Student: Here is the target, an OmpA/MotB domain protein from Bacteroidales: MANNKIKVTGRAQNSTALGIVHAYIQMFPKTTLADLRRAFPNDIAPDKGVDELFLPVAEAEARNAKSDMSLYFVKGERPLNLADGTKIALSQIWTAKSLANLVAVAEKIGIEAETNKDSGKNFNASGFFIEYLNGWKPDAPKKGCLGMLALLTMVGGGAAWWLIG

And here is the starting design, an 80-residue minibinder: SIEEEFQKKVENLKEAFVKYVDYVEKKGEDPDDEIVSIFLKGILKLYEMADKHGIKDVKELRKFAKFFSETVNGVATEDD

Computed backbone of the complex, before any changes:
Amino acid sequence: MANNKIKVTGRAQNSTALGIVHAYIQMFPKTTLADLRRAFPNDIAPDKGVDELFLPVAEAEARNAKSDMSLYFVKGERPLNLADGTKIALSQIWTAKSLANLVAVAEKIGIEAETNKDSGKNFNASGFFIEYLNGWKPDAPKKGCLGMLALLTMVGGGAAWWLIG
Amino acid sequence: SIEEEFQKKVENLKEAFVKYVDYVEKKGEDPDDEIVSIFLKGILKLYEMADKHGIKDVKELRKFAKFFSETVNGVATEDD
Repeated sequence: MANNKIKVTGRAQNSTALGIVHAYIQMFPKTTLADLRRAFPNDIAPDKGVDELFLPVAEAEARNAKSDMSLYFVKGERPLNLADGTKIALSQIWTAKSLANLVAVAEKIGIEAETNKDSGKNFNASGFFIEYLNGWKPDAPKKGCLGMLALLTMVGGGAAWWLIG
Repeated sequence: SIEEEFQKKVENLKEAFVKYVDYVEKKGEDPDDEIVSIFLKGILKLYEMADKHGIKDVKELRKFAKFFSETVNGVATEDD
């Protein structure tokens, strides 16, 4: 059995699904749209009334525009930014069963997930939060002078304040 | 009129969904995917009908679509 690496907690079923995909991208930061579709095939959510779990944002916006209904996550910070510059949207309607199917796929790659609006944790603006498990962490973020200094001071304690002041 | 028929179809679909949700909640069950899909497709067809016939008053359909999405995704239902 693979050691679990990430736990996702969502406020609702749809935000949990979104958090799972965010966790996948943290594990595989070079993933493409084709990779996402391979990892999370459309049959995870049969009979949803939409035929694609993932669409480029422009196509997803076109789908949403036809019905005032938010069929895809296109607003705010919810779109997914892939390393190749592609911006994509996840389908927004998730039943308990379709989420369970997604969770089962995610568990095979080390992602735990649950929906728990009463978790006592602060959800982000997209309605989920992520915890790292068993010593796993994503690769270091791309450098910036301040970002690199913050990382070093977190490990070294105390040192960051003398650089500022 | 076509607009009256549209509004009646919206009300009928909403009533059916509310009854379905009440039924599954009383049984302690989650909504079934296939039945949820039928309601979603019904909502989308009503939007198509409104567009095809130039019906601009879609306020009740929009309210129902919001309620449907929140209920299916497990967000608490608003009572107002």

Where do they meet?

Tutor: The binder's second and third helices lie against a site made largely of loops, around target residues 12–14, 46–50, 66–71 and 92–98. All structures and outcomes here are computed, with no experimental confirmation. Residues are the binder's unless we say "target".

Student: The first step is R62K with S69M. R62 forms a salt bridge with target D68, and S69 grazes target M69 and I93. Gain or loss?

Tutor: Seemingly neither; a predicted wash, so the start remains the working design. The methionine packs against target M69, Q92 and I93, but K62 meets target D68 without the salt bridge. The effects may cancel.

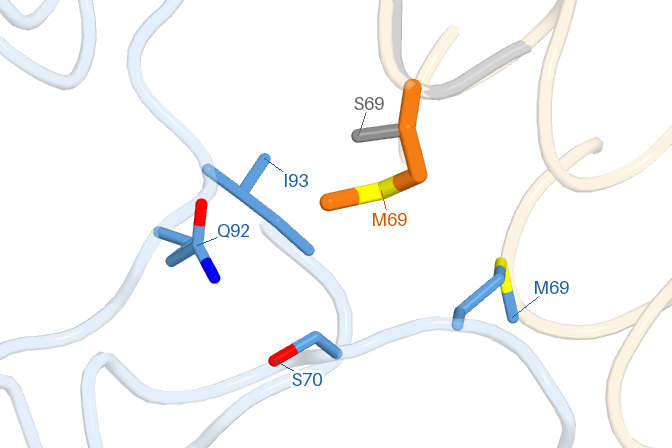
S69M beside target M69, S70, Q92 and I93, with the old side chain gray, the new one orange and target residues blue. In every panel, a dashed line is a polar contact in that particular model; the text goes by what most predictions agree on, which may be fewer bonds.

Student: Next come F68L and N73S. F68 rests on target M69. N73 makes a backbone-to-backbone hydrogen bond with target Q13, touches target N14, and bonds to the backbone of target Q92 and W94. Upgrade or downgrade?

Tutor: A large predicted downgrade, with no reliable binding arrangement. Serine may be too short to bridge those backbone groups, though the lost aromatic ring could also matter.

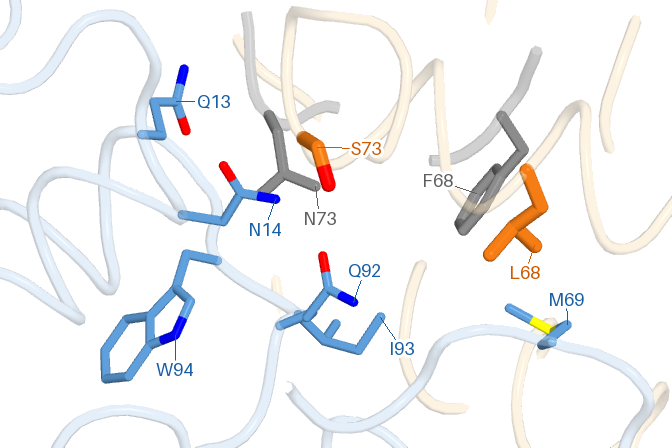
N73S and F68L with target Q13, N14, M69, Q92 and W94.

Student: V72 bonds through its backbone to target Q13 and packs against target T95, while V75 touches target A12. Would you keep V72I with V75L?

Tutor: Drop them; predicted binding suffers badly, and the complex becomes uncertain. Perhaps this corner has no room for larger side chains.

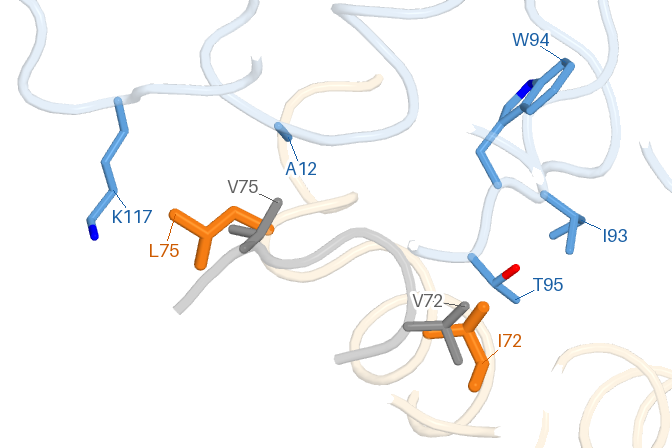
V72I and V75L near target A12, W94 and T95.

Student: L44 touches target L71, and N73 has its backbone bonds. Would you expect L44Y with N73Q to help?

Tutor: No, they should greatly hinder engagement, and no convincing placement emerges. Glutamine keeps the amide but may carry it too far out; the bulky tyrosine is another suspect.

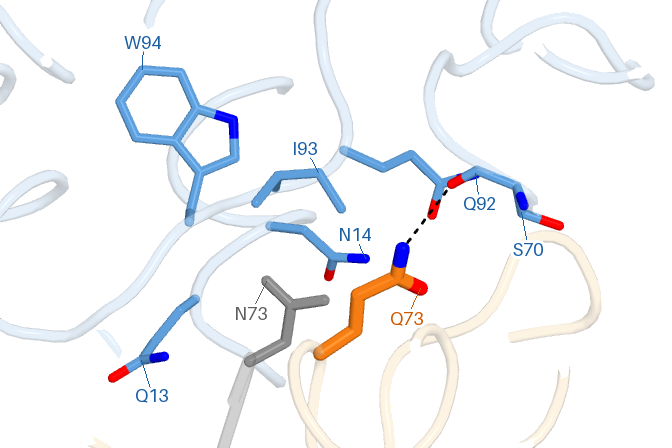
N73Q with target Q13, N14, Q92 and W94.

Student: A65 packs against target M69, and S69 only brushes target M69 and I93. Is A65G with S69I a gain or a loss?

Tutor: A predicted gain, and both enter the working design. I69 packs against target M69, S70 and I93, while G65 hardly reaches target M69. N73 also gains a bond to the backbone of target N14. Isoleucine plausibly fills a greasy gap, though neither edit is tested alone.

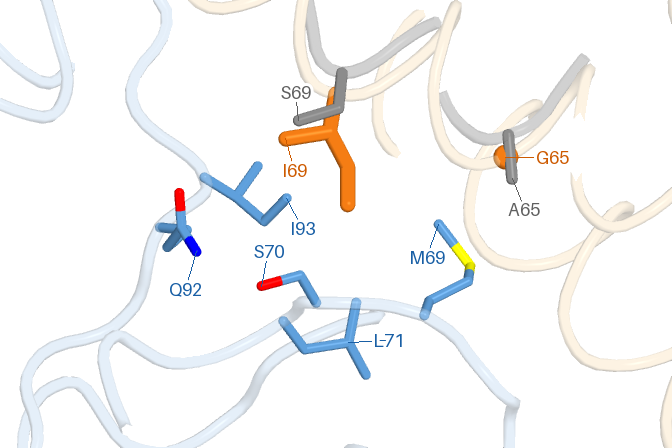
S69I and A65G beside target M69, S70 and I93.

Student: Now K41M with G65W. K41 lies against target K48 and G49, and G65 skims target M69. Upgrade or downgrade?

Tutor: A predicted downgrade. M41 has no lasting contact. W65 reaches target M69, S70 and L71, but L40 and I69 both lose target M69, so the ring may be displacing useful packing.

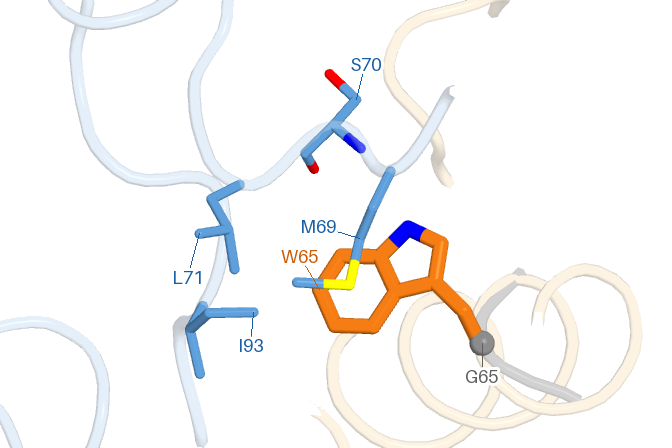
G65W against target M69, S70 and L71.

Student: Y47 packs against target S67, D68 and M69, while D80 has no stable contact. Keep or drop Y47L with D80Y?

Tutor: Drop them; modelled binding weakens. Y80 finds target R78, but L47 retains only target S67. Leucine, lacking a hydroxyl, probably suits this polar patch poorly.

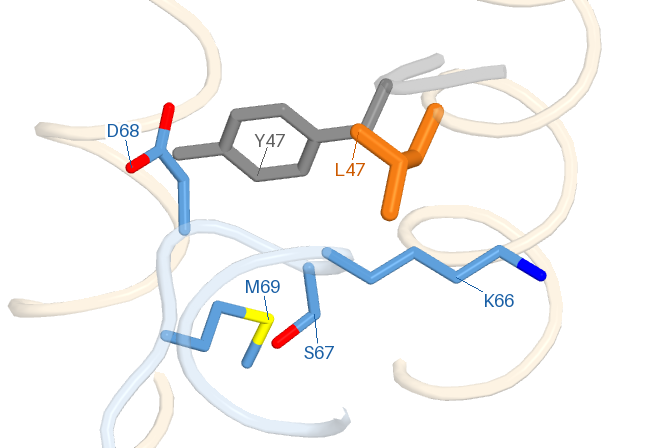
Y47L near target S67, D68 and M69.

Student: Those same Y47 contacts and N73's backbone bonds are at stake in Y47V with N73H. Would that help?

Tutor: No, it should hinder engagement severely. V47 touches only target S67, and H73 rests on target I93 with the hydrogen bonds gone. Losing polar contacts at both ends of the site likely explains it.

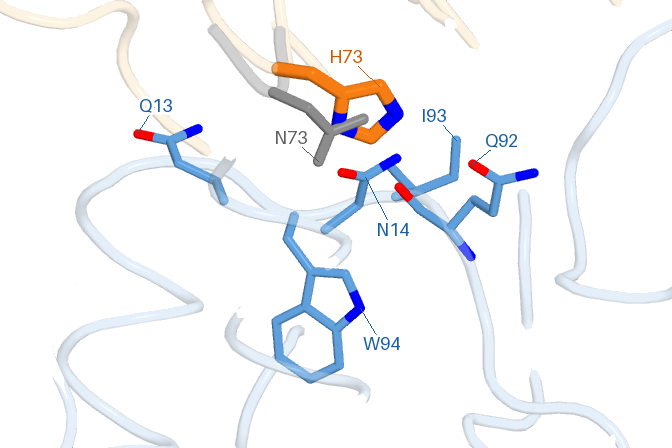
N73H with target Q13, N14, Q92, I93 and W94.

Student: K41 touches target K48 and G49, and D51 makes no regular contact. Is K41V with D51N a gain or a loss?

Tutor: Seemingly a gain in predicted binding, so both join the working design. V41 touches only target K48, and N51 still has no partner, so contacts don't explain it. Removing a positive charge beside target K48 might contribute.

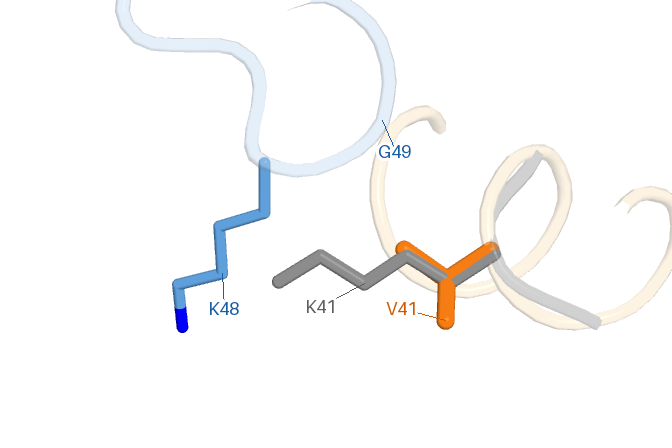
K41V beside target K48 and G49.

Student: N73 bonds to the backbone of target Q13, N14, Q92 and W94; D80 remains free. Is N73V with D80K an upgrade or a downgrade?

Tutor: A steep predicted downgrade. V73 packs against target I93 and W94 but loses those bonds. K80 stays clear of the target, so the missing amide is the likelier cause.

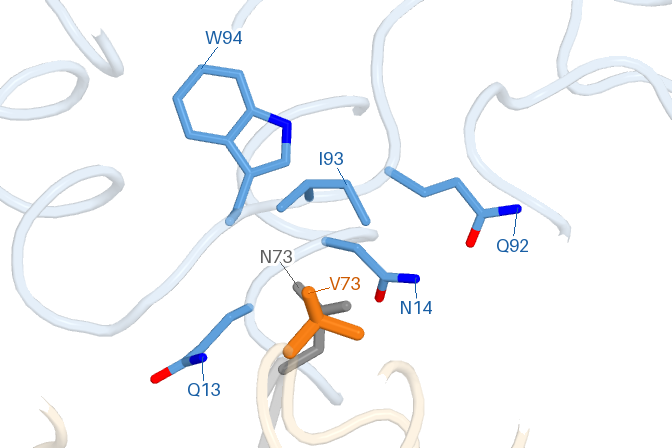
N73V among target Q13, N14, Q92, I93 and W94.

Student: V41 rests on target K48, and G74 grazes target Q13. Keep or drop V41I with G74L?

Tutor: Drop them; predicted binding suffers. I41 loses target K48 and only brushes target G49, while L74 packs against target Q13. The loop may need glycine's flexibility, but the edits aren't separated.

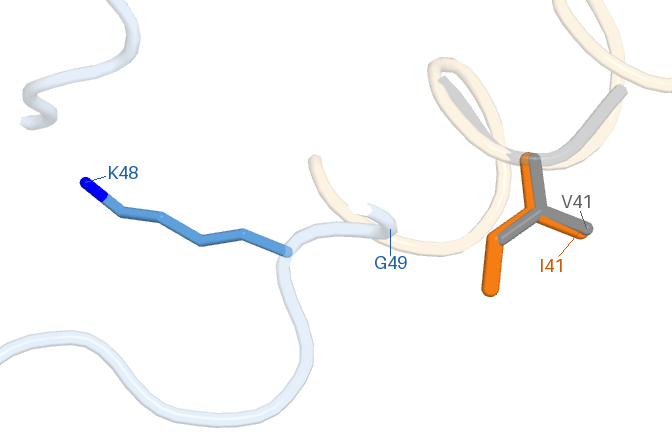
V41I near target K48 and G49.

Student: I69 packs against target M69 and S70, and N73 holds its backbone bonds. Would I69Y with N73W help?

Tutor: No, they should hinder engagement heavily, leaving no trustworthy fit. Two large rings probably crowd the interface, besides removing the amide.

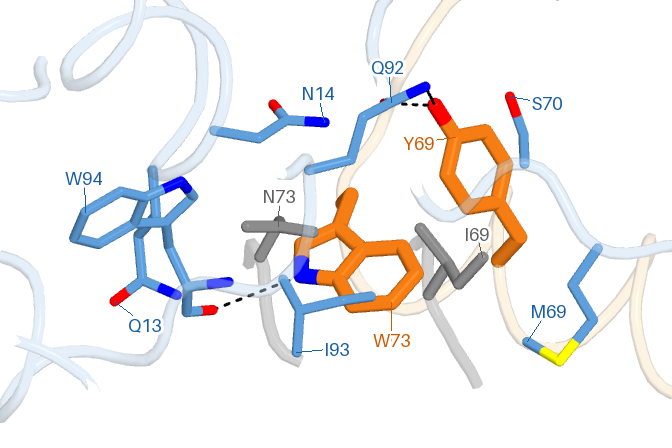
N73W and I69Y with target Q13, M69, S70, Q92 and W94.

Student: G65 is scarcely in contact with target M69, and N73 is bonded as before. Is G65Y with N73I a gain or a loss?

Tutor: A large predicted loss, again without a dependable arrangement. Isoleucine's side chain cannot hydrogen-bond, and tyrosine may crowd the area around target M69.

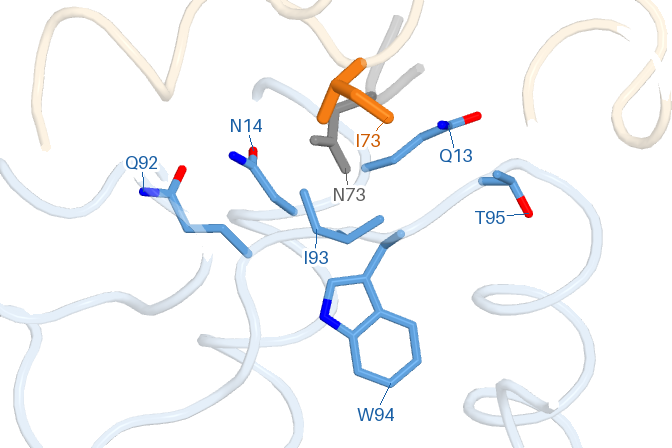
N73I near target Q13, N14, Q92 and W94.

Student: Then I69L with V72D. I69 touches target M69 and S70; V72 bonds to target Q13 and packs against target T95. Upgrade or downgrade?

Tutor: A major predicted downgrade. L69 keeps only target M69. D72 retains the backbone bond but loses target T95, and burying a charge there is probably costly.

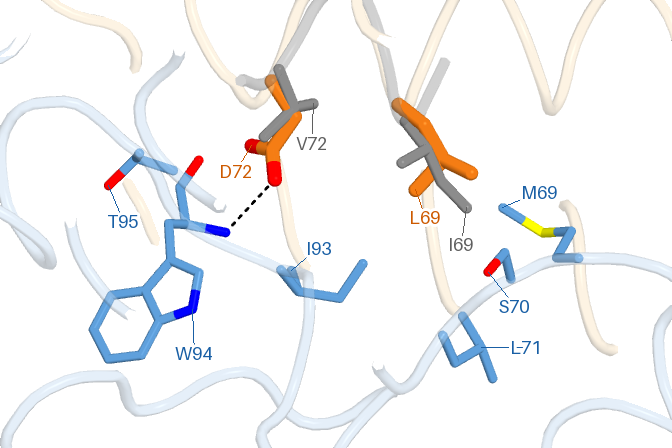
V72D and I69L with target M69, S70 and T95.

Student: L44 now packs against target G49, and G65 skims target M69. Keep or drop L44R with G65A?

Tutor: Drop them; predicted binding falls sharply. R44 bonds to the backbone of target G49, and A65 touches target M69, but S37 and Y47 lose their bonds to target D47 and S67, respectively. Arginine may fit poorly here, though undoing the glycine could also count.

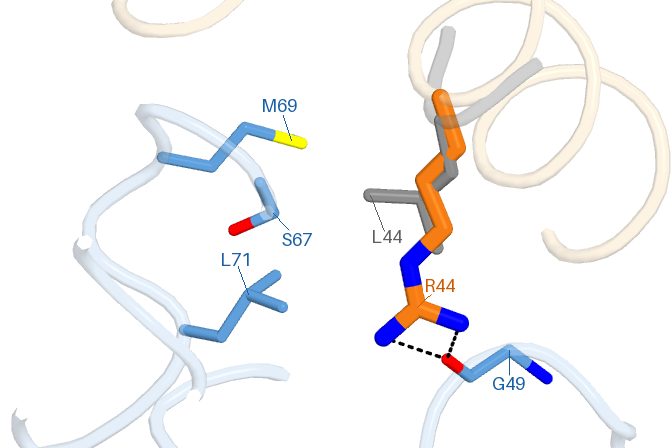
L44R beside target G49, S67 and M69.

Student: L40 packs against target G49, M69 and I93, and I69 against target M69 and S70. Would L40E with I69L help?

Tutor: No, they should hinder engagement. L69 keeps both contacts and adds target I93, but E40 loses target M69 and sits near target D47. Repulsion between the two acids is a likely cost.

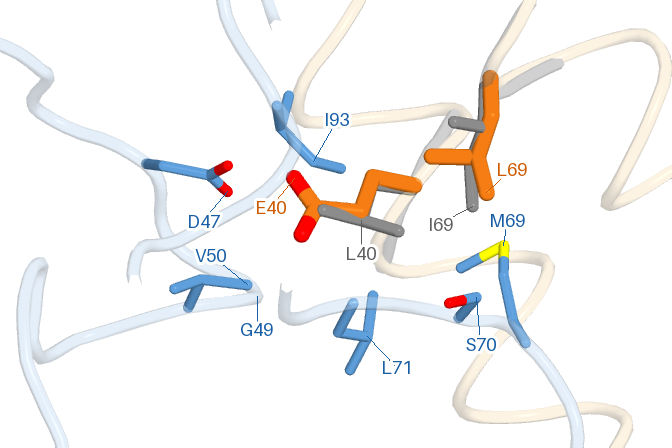
L40E and I69L with target D47, G49, M69 and I93.

Student: Y47 bonds to the backbone of target S67 and packs against target S67, D68 and M69. V58 has no settled contact. Is Y47S with V58K a gain or a loss?

Tutor: A predicted gain, and both are carried forward. S47 bonds to target D68 and the backbone of target K66 and S67, while K58 forms a salt bridge with target D68. N51 also bonds to the backbone of target K66, and L44 gains target S67 and M69. A small hydroxyl side chain may let the helix settle closer, though the lysine could be just as important.

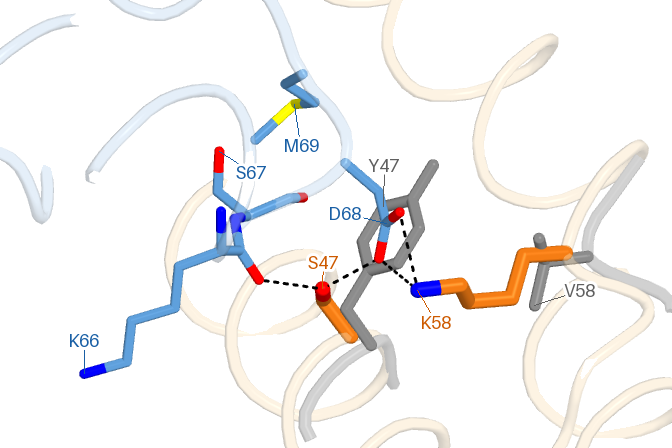
Y47S and V58K with target K66, S67, D68 and M69.

Student: Which design comes out best overall?

Tutor: That last one, carrying K41V, Y47S, D51N, V58K, A65G and S69I. It is predicted to bind far better than the start, with a confidently modelled interface: SIEEEFQKKVENLKEAFVKYVDYVEKKGEDPDDEIVSIFLVGILKLSEMANKHGIKDKKELRKFGKFFIETVNGVATEDD

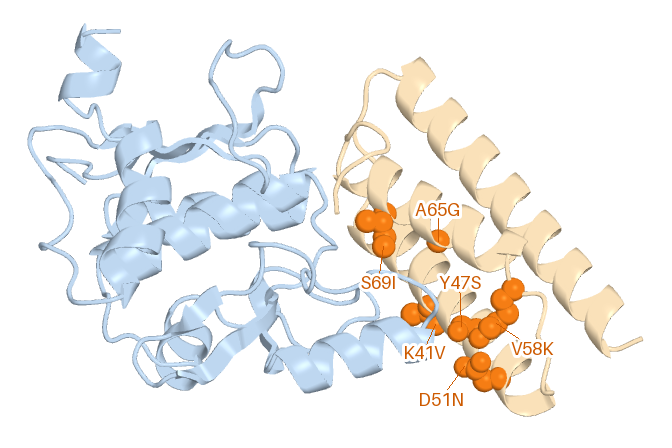
The final complex, with the target pale blue, the binder pale orange and side chains changed from the start as orange spheres.

Student: So what does this target want from a binder?

Tutor: The predictions favor asparagine at 73, bonding to the backbone of target Q13, N14, Q92 and W94. Every replacement comes with a large predicted loss, though always alongside another edit. They also favor valine at 72 and 75, and aliphatic packing around target M69 from L40, I43, L44 and I69, with glycine at 65.

Along target K66 to D68, they favor hydrogen bonding from S47 and N51, and positive charge from K58 and R62. D33 and S37, never varied, bond to target T95 and D47, respectively, and valine suits 41.

They disfavor designs with large rings at 65 or 69, acids at 40 or 72, arginine or tyrosine at 44, or a purely aliphatic side chain at 47.